User: What is the target, and where does the binder sit on it?

Expert: The target is glutamyl-tRNA amidotransferase from the Parcubacteria group, possibly just one domain of it. The site is a mostly helical surface that mixes charged and nonpolar side chains.

User: Here is the target sequence: MLKEKIQADLKNSMKQKEELTLSVLRMLSAAIVNKEKEKRFKSGQSQDIALTDEEIIEVIATEIKKRKEAALAYEQGDRKELSEKEKKEAEILQQYLPEQLSEAEVKKLVKTAIEKVGAKTQKDMGKVMQELMPKVKGKADGSLVSKLVKDLLSQEL

And here is the starting design, a 91-residue minibinder: SRKRRRLKRKAARLFSEFADQKERLDEIDDALSPEERRVFEELEESMEEYERKAKKHGGESPLFYRMAKIIFQDIVDLIFVAEEERRLAEQ

Co-folded model of the target and the binder:
Amino acid sequence: MLKEKIQADLKNSMKQKEELTLSVLRMLSAAIVNKEKEKRFKSGQSQDIALTDEEIIEVIATEIKKRKEAALAYEQGDRKELSEKEKKEAEILQQYLPEQLSEAEVKKLVKTAIEKVGAKTQKDMGKVMQELMPKVKGKADGSLVSKLVKDLLSQEL
Amino acid sequence: SRKRRRLKRKAARLFSEFADQKERLDEIDDALSPEERRVFEELEESMEEYERKAKKHGGESPLFYRMAKIIFQDIVDLIFVAEEERRLAEQ
């Protein structure tokens, strides 16, 4: 489903001569192929293995994170034009992610996860993250999630 | 200083690797889209500028190296895209 949408949008970008979008989607397609090869190698299967939509979302999230980090470095180095290019590429990729959770929504999920696993201290961080991961993967920044879990475990629950 | 010398060696290695990547790209340059070619040219100019500054001023700042490393990774990504496009076309 998601891979097919990406391929359709890639073809449309070529037809409409949307050069930046085309470049980003070619990059994304290559990253997906590379991840499929990695998955095939780890599985020991000789057949081609397609990524699931969740796995493709993880690839997209990684590519977005790279571009946001590059944009910050370029801004710090006074290379604003390169920074803006990275930001625009990240925005294009963002369109393929599910609706992002607000900080308030993430906080509610964190509170629910803490309560569900009976977490009381920072030692329970791993349990909280394991419970929380399926619900926030691709929908929230991992650094924000980790910060909120740490903050709420530090507060008296 | 020891930290400055280590950074200087890392930068020199990165510029050497950049030269290697330029040779690879010359073999597959026609696989880049017009936008990808424009981006590559901008990244190449930026990397060469950083290399010149490193030689002239000892250009060892951590920020300088981090920017050069990011530029290099962007170039490697473009080459990877071009190589994949050529491989698919040869099937």

What are the comparisons based on?

Expert: Every structure is a prediction, and every effect on binding comes from a computed score of the interface rather than a measurement. Each trial alters the running best and is compared with it.

User: What does binder Glu36 to Asp do?

Expert: It is superior by the score and becomes the running best. In the binder's second helix, Glu36 lies against target Ser23 and Arg26 and forms a salt bridge with the arginine. The shorter Asp keeps only the bridge. Nearby, binder Ala31, Glu35 and Val39 also lose contacts, so the contacts alone do not explain the gain.

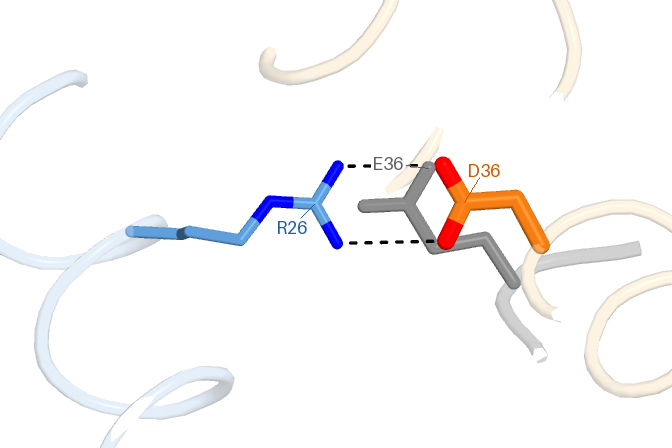
Binder Glu36 to Asp beside target Arg26, with the old side chain gray, the new one orange and target residues blue. Dashes in these pictures mark polar contacts in a single prediction; the text counts only contacts that most of the models share.

User: What about Leu63 to Met with Glu84 to Lys?

Expert: The modelled interaction gets much weaker, and the binder cannot be placed reliably. Both positions are in its third helix, where Leu63 rests on target Ala73, Gln76 and Gly77, and Glu84 pairs with target Lys37. A lysine there might repel Lys37, but neither substitution is isolated.

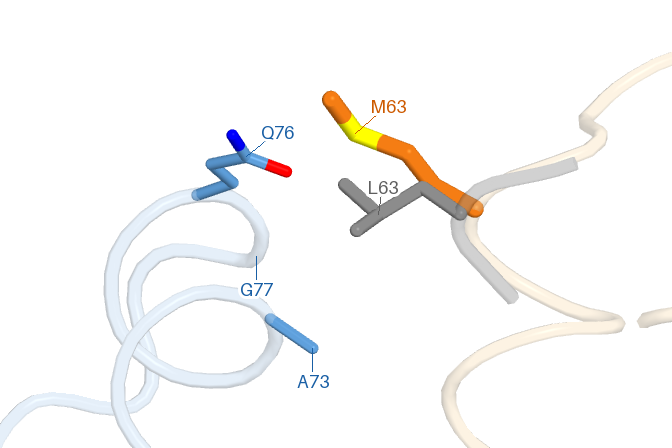
Binder Leu63 to Met, laid onto the earlier pose, with target Ala73, Gln76 and Gly77.

User: And Leu63 to Pro with Gln73 to Met?

Expert: This pair is far inferior by the score, with no trustworthy pose. Binder Gln73 only grazes target Lys66 beforehand. Proline could distort the helix and forfeit the leucine's packing, though the two substitutions' effects cannot be separated.

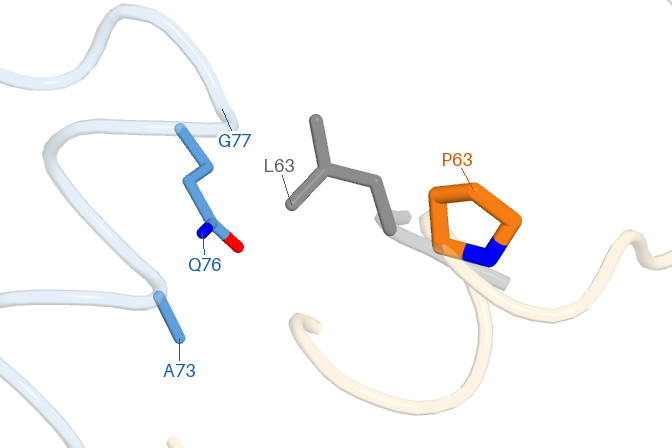
Binder Leu63 to Pro with target Ala73, Gln76 and Gly77.

User: How does Glu85 to Asp fare?

Expert: The modelled interaction gets weaker. Glu85, late in the binder's third helix, forms a salt bridge with target Arg26, while Asp makes no consistent target contact. The shorter acid seems to fall short in this design. Binder Asp77 also ends up near the like charge of target Glu63.

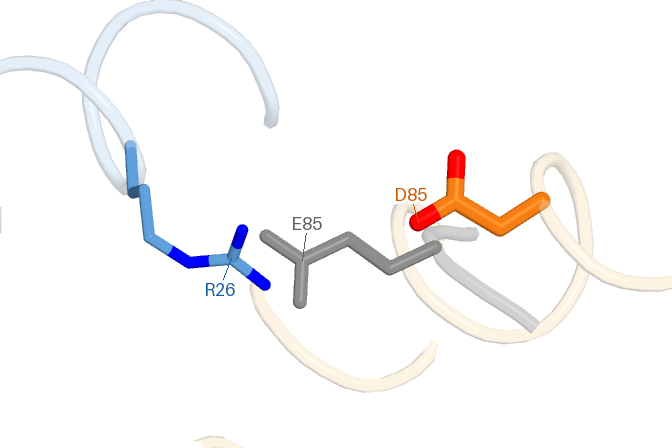
Binder Glu85 to Asp with target Arg26.

User: What happens with Val81 to Ala?

Expert: It is inferior by the score. Val81, in the binder's third helix, fits against target Arg26 and Met27, whereas Ala only brushes Arg26 and Ala30. Binder Leu78 gains contact with Met27, but that apparently does not make up for the lost nonpolar bulk here. Binder Asp77 again approaches target Glu63.

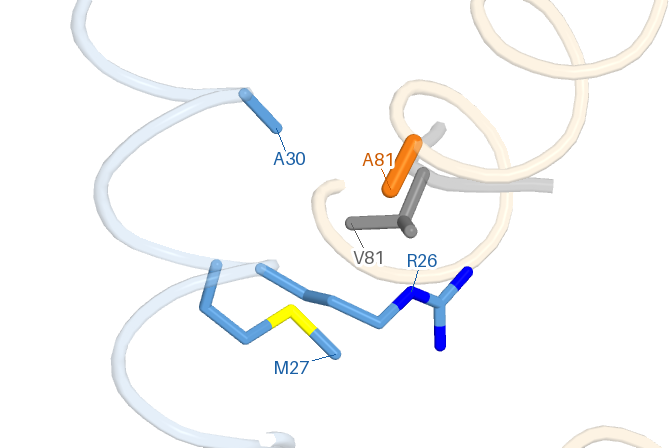
Binder Val81 to Ala with target Arg26, Met27 and Ala30.

User: And Met67 to Ile?

Expert: The modelled interaction gets stronger, so Ile67 joins Asp36 in the running best. This third-helix position trades contact with target Tyr74 and Gly77 for contact with Ala73 and Tyr74, while binder Leu63 also leaves Gly77. The branched, less flexible isoleucine may sit more snugly between the target's methyl group and aromatic ring.

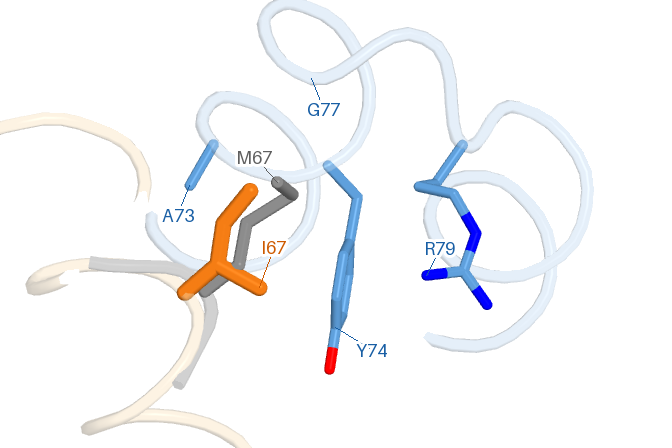
Binder Met67 to Ile with target Ala73, Tyr74, Gly77 and Arg79.

User: What does Ile70 to Tyr do, a turn further along?

Expert: By the score it is inferior. Binder Ile70 nestles against target Ala70 and Tyr74. In the variant, the binder adopts a different pose, with the tyrosine against target Lys66 and Glu69 and hydrogen-bonded to the latter. The ring is probably too large for the original spot.

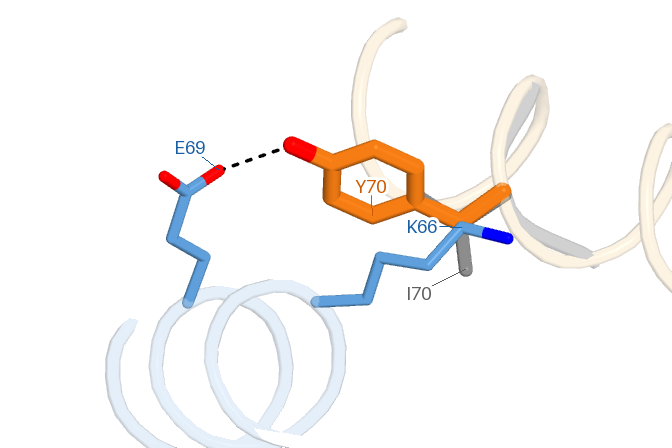
Binder Ile70 to Tyr, with the old binder laid onto the new pose, beside target Lys66 and Glu69.

User: What about Val39 to Glu with Ser46 to Leu?

Expert: The pair is superior by the score, and both enter the running best. Neither second-helix position has a lasting target contact just before the change. Afterwards, Glu39 skims target Ser23 and Leu46 meets target Leu82, while binder Glu35 is no longer near the like charge of target Glu19. New nonpolar contact and less repulsion could both help, but neither substitution can be credited alone.

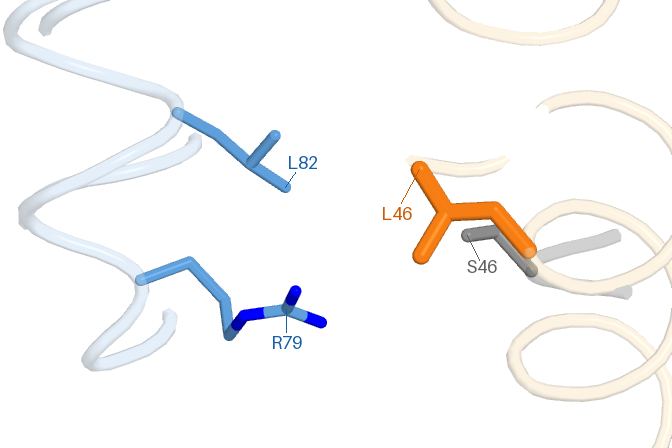
Binder Ser46 to Leu with target Arg79 and Leu82.

User: How about Ile70 to Ala with Phe80 to Asn?

Expert: The modelled interaction is essentially unchanged, so the running best stays. Binder Ala70 still reaches target Ala70 and Tyr74, but Asn80 only grazes target Ala30 and Asn34, which the phenylalanine covers. Elsewhere, the binder's Leu46 loses target Leu82 and its Glu84 loses target Lys37. Its Tyr50 gains a hydrogen bond to target Arg79, and its Ile71 meets target Tyr74. Such gains and losses may cancel.

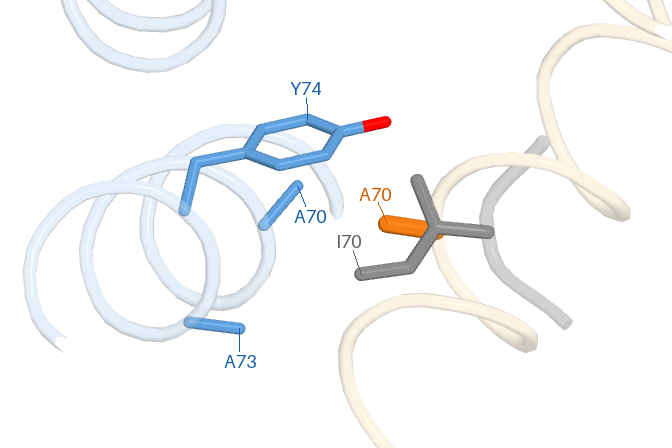
Binder Ile70 to Ala with target Ala70, Ala73 and Tyr74.

User: What does Val81 to Ala do in the current running best?

Expert: This time it is about level by the score and is not kept. Close contact with target Arg26, Met27 and Ala30 fades to a light touch, and binder Asp77 leaves Met27, while binder Glu85 settles against Arg26. The substitutions adopted since the earlier trial may make the interface less reliant on this valine.

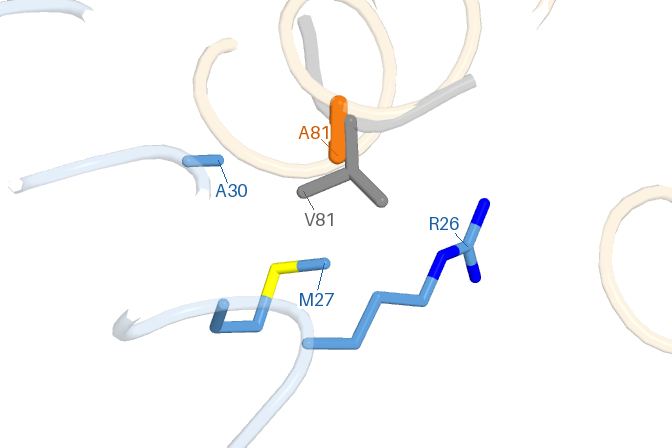
Binder Val81 to Ala with target Arg26, Met27 and Ala30.

User: And Phe80 to Asn alone?

Expert: The score hardly moves, and the running best keeps Phe80. Its ring, on the third helix, lies over target Ala30 and Asn34, while the small polar replacement merely brushes Asn34. The ring's contact therefore seems to contribute little.

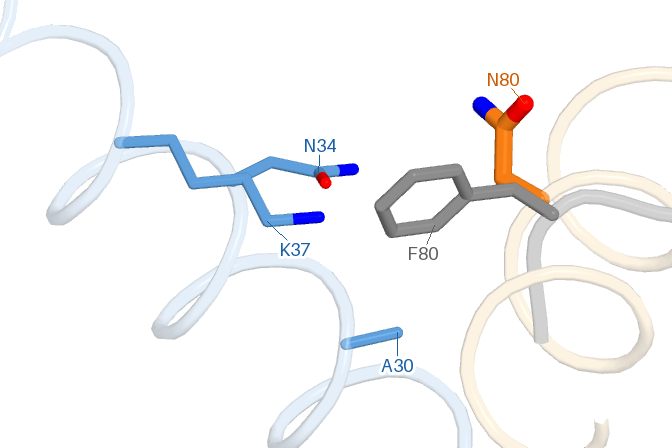
Binder Phe80 to Asn with target Ala30, Asn34 and Lys37.

User: What about Asp74 to Gln with Asp77 to Gly?

Expert: The modelled interaction stays about the same, and neither is carried forward. In the middle of the binder's third helix, Asp74 sits near the like charge of target Glu86, whereas neutral Gln hydrogen-bonds to target Tyr74 and Glu86. Gly77, however, gives up the aspartate's salt bridge with target Lys66 and most of its contact with Met27. A gain may offset a loss, though neither is isolated.

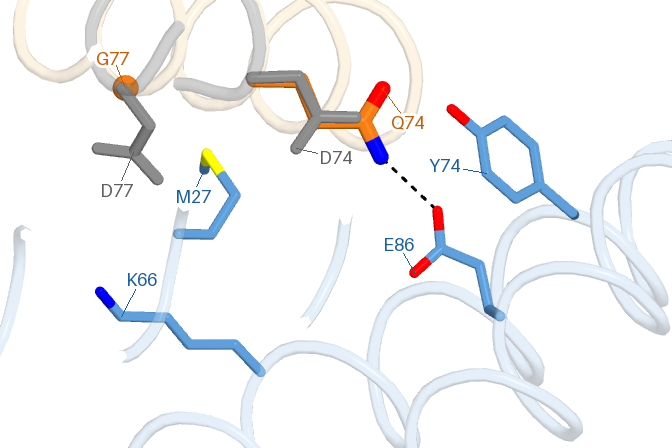
Binder Asp74 to Gln and Asp77 to Gly with target Met27, Lys66, Tyr74 and Glu86.

User: How does Glu85 to Asp fare in the current running best?

Expert: It is roughly equal by the score, so Glu85 stays. Here Asp retains the salt bridge with target Arg26, though binder Val81 slips off target Ala30. Together with the earlier trial, this suggests that keeping the bridge matters more than which acid makes it.

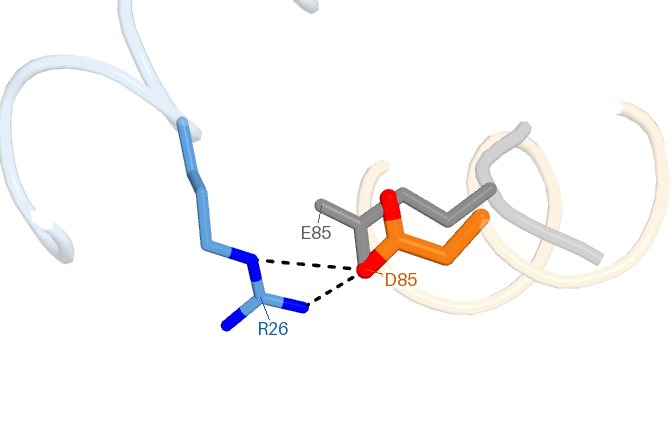
Binder Glu85 to Asp with target Arg26.

User: And Tyr50 to Thr with Glu85 to Lys?

Expert: The modelled interaction gets far weaker. Tyr50, in the binder's second helix, lightly touches target Gly77 and Arg79, and Thr makes no stable contact. Lys85 puts a positive charge against target Arg26, which loses its bridges to both binder positions 85 and 36. Binder Lys53 also comes near target Arg79. Repulsion is a plausible cause, but a contribution from Thr50 cannot be excluded.

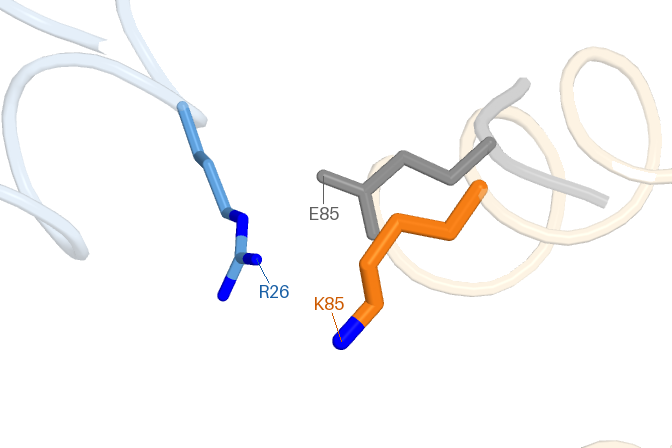
Binder Glu85 to Lys with target Arg26.

User: What does Leu78 to Glu do?

Expert: By the score it is far inferior, and the prediction offers no dependable placement. Leu78, in the binder's third helix, has only glancing contact with target Met27, too little to explain such a drop. A charge may be costly beside that nonpolar residue, or may disturb the binder's own helix packing.

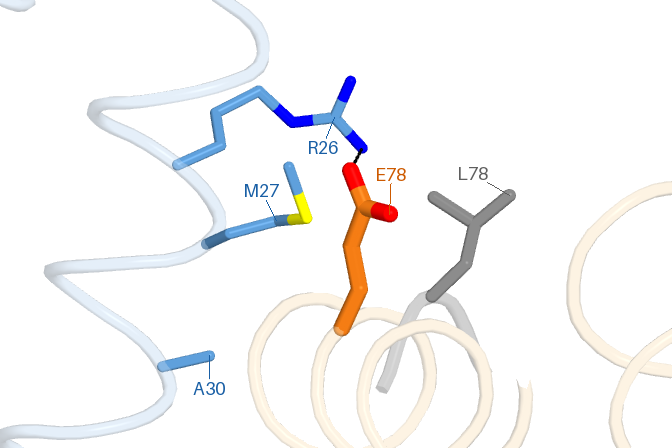
Binder Leu78 to Glu with target Arg26, Met27 and Ala30.

User: What about Glu84 to Phe?

Expert: There is no appreciable change in the modelled interaction, and it is not adopted. The salt bridge with target Lys37 gives way to nonpolar contact with target Val33, and binder Val81 loses target Ala30. This position can apparently use either kind of contact.

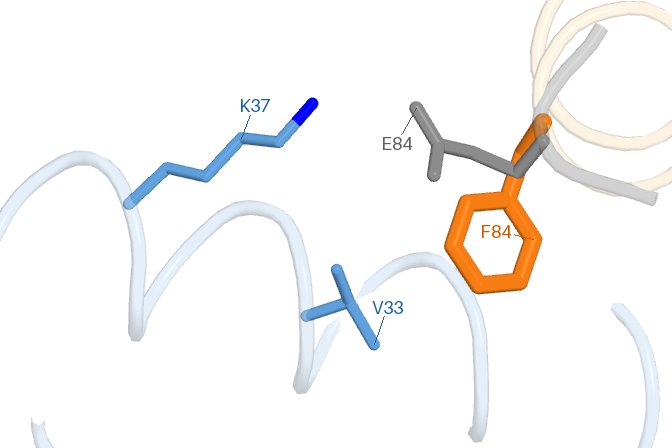
Binder Glu84 to Phe with target Val33 and Lys37.

User: Which design is best overall?

Expert: The one carrying Glu36 to Asp, Val39 to Glu, Ser46 to Leu and Met67 to Ile. It is far superior to the start by the score, and its interface is predicted with confidence.

Its sequence is: SRKRRRLKRKAARLFSEFADQKERLDEIDDALSPEDRREFEELEELMEEYERKAKKHGGESPLFYRIAKIIFQDIVDLIFVAEEERRLAEQ

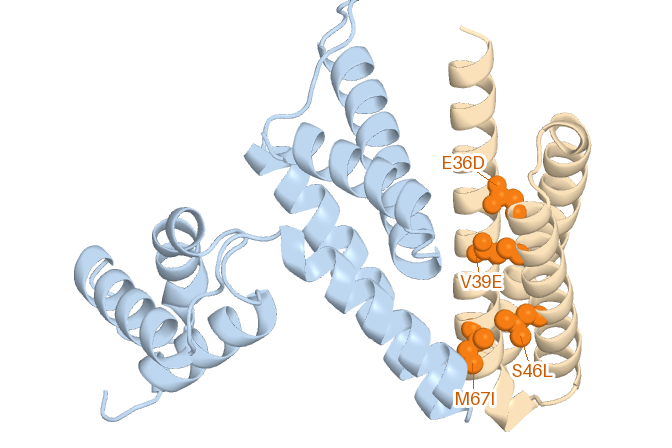
The whole final complex, with the target pale blue, the binder pale orange and side chains that differ from the start as orange spheres.

User: So what does this target want from a binder?

Expert: The predictions favor acids around target Arg26: Asp at binder position 36, and at 85 an acid that reaches the arginine, most reliably Glu. They also favor compact nonpolar side chains against target Ala70, Ala73 and Tyr74, with Ile at binder 67 and nothing as bulky as Tyr at 70. Binder Leu46, facing target Leu82, is favored in combination with Glu39.

Near target Met27, the predictions support keeping binder Leu78 and, less consistently, Val81. Binder positions 80 and 84 look more forgiving, accepting Asn and Phe respectively.

They argue against Glu at binder 78. Lys at 84 or 85, facing the target's positive charges, and Met or Pro in place of binder Leu63 also look best avoided, although each of these appears only alongside another substitution.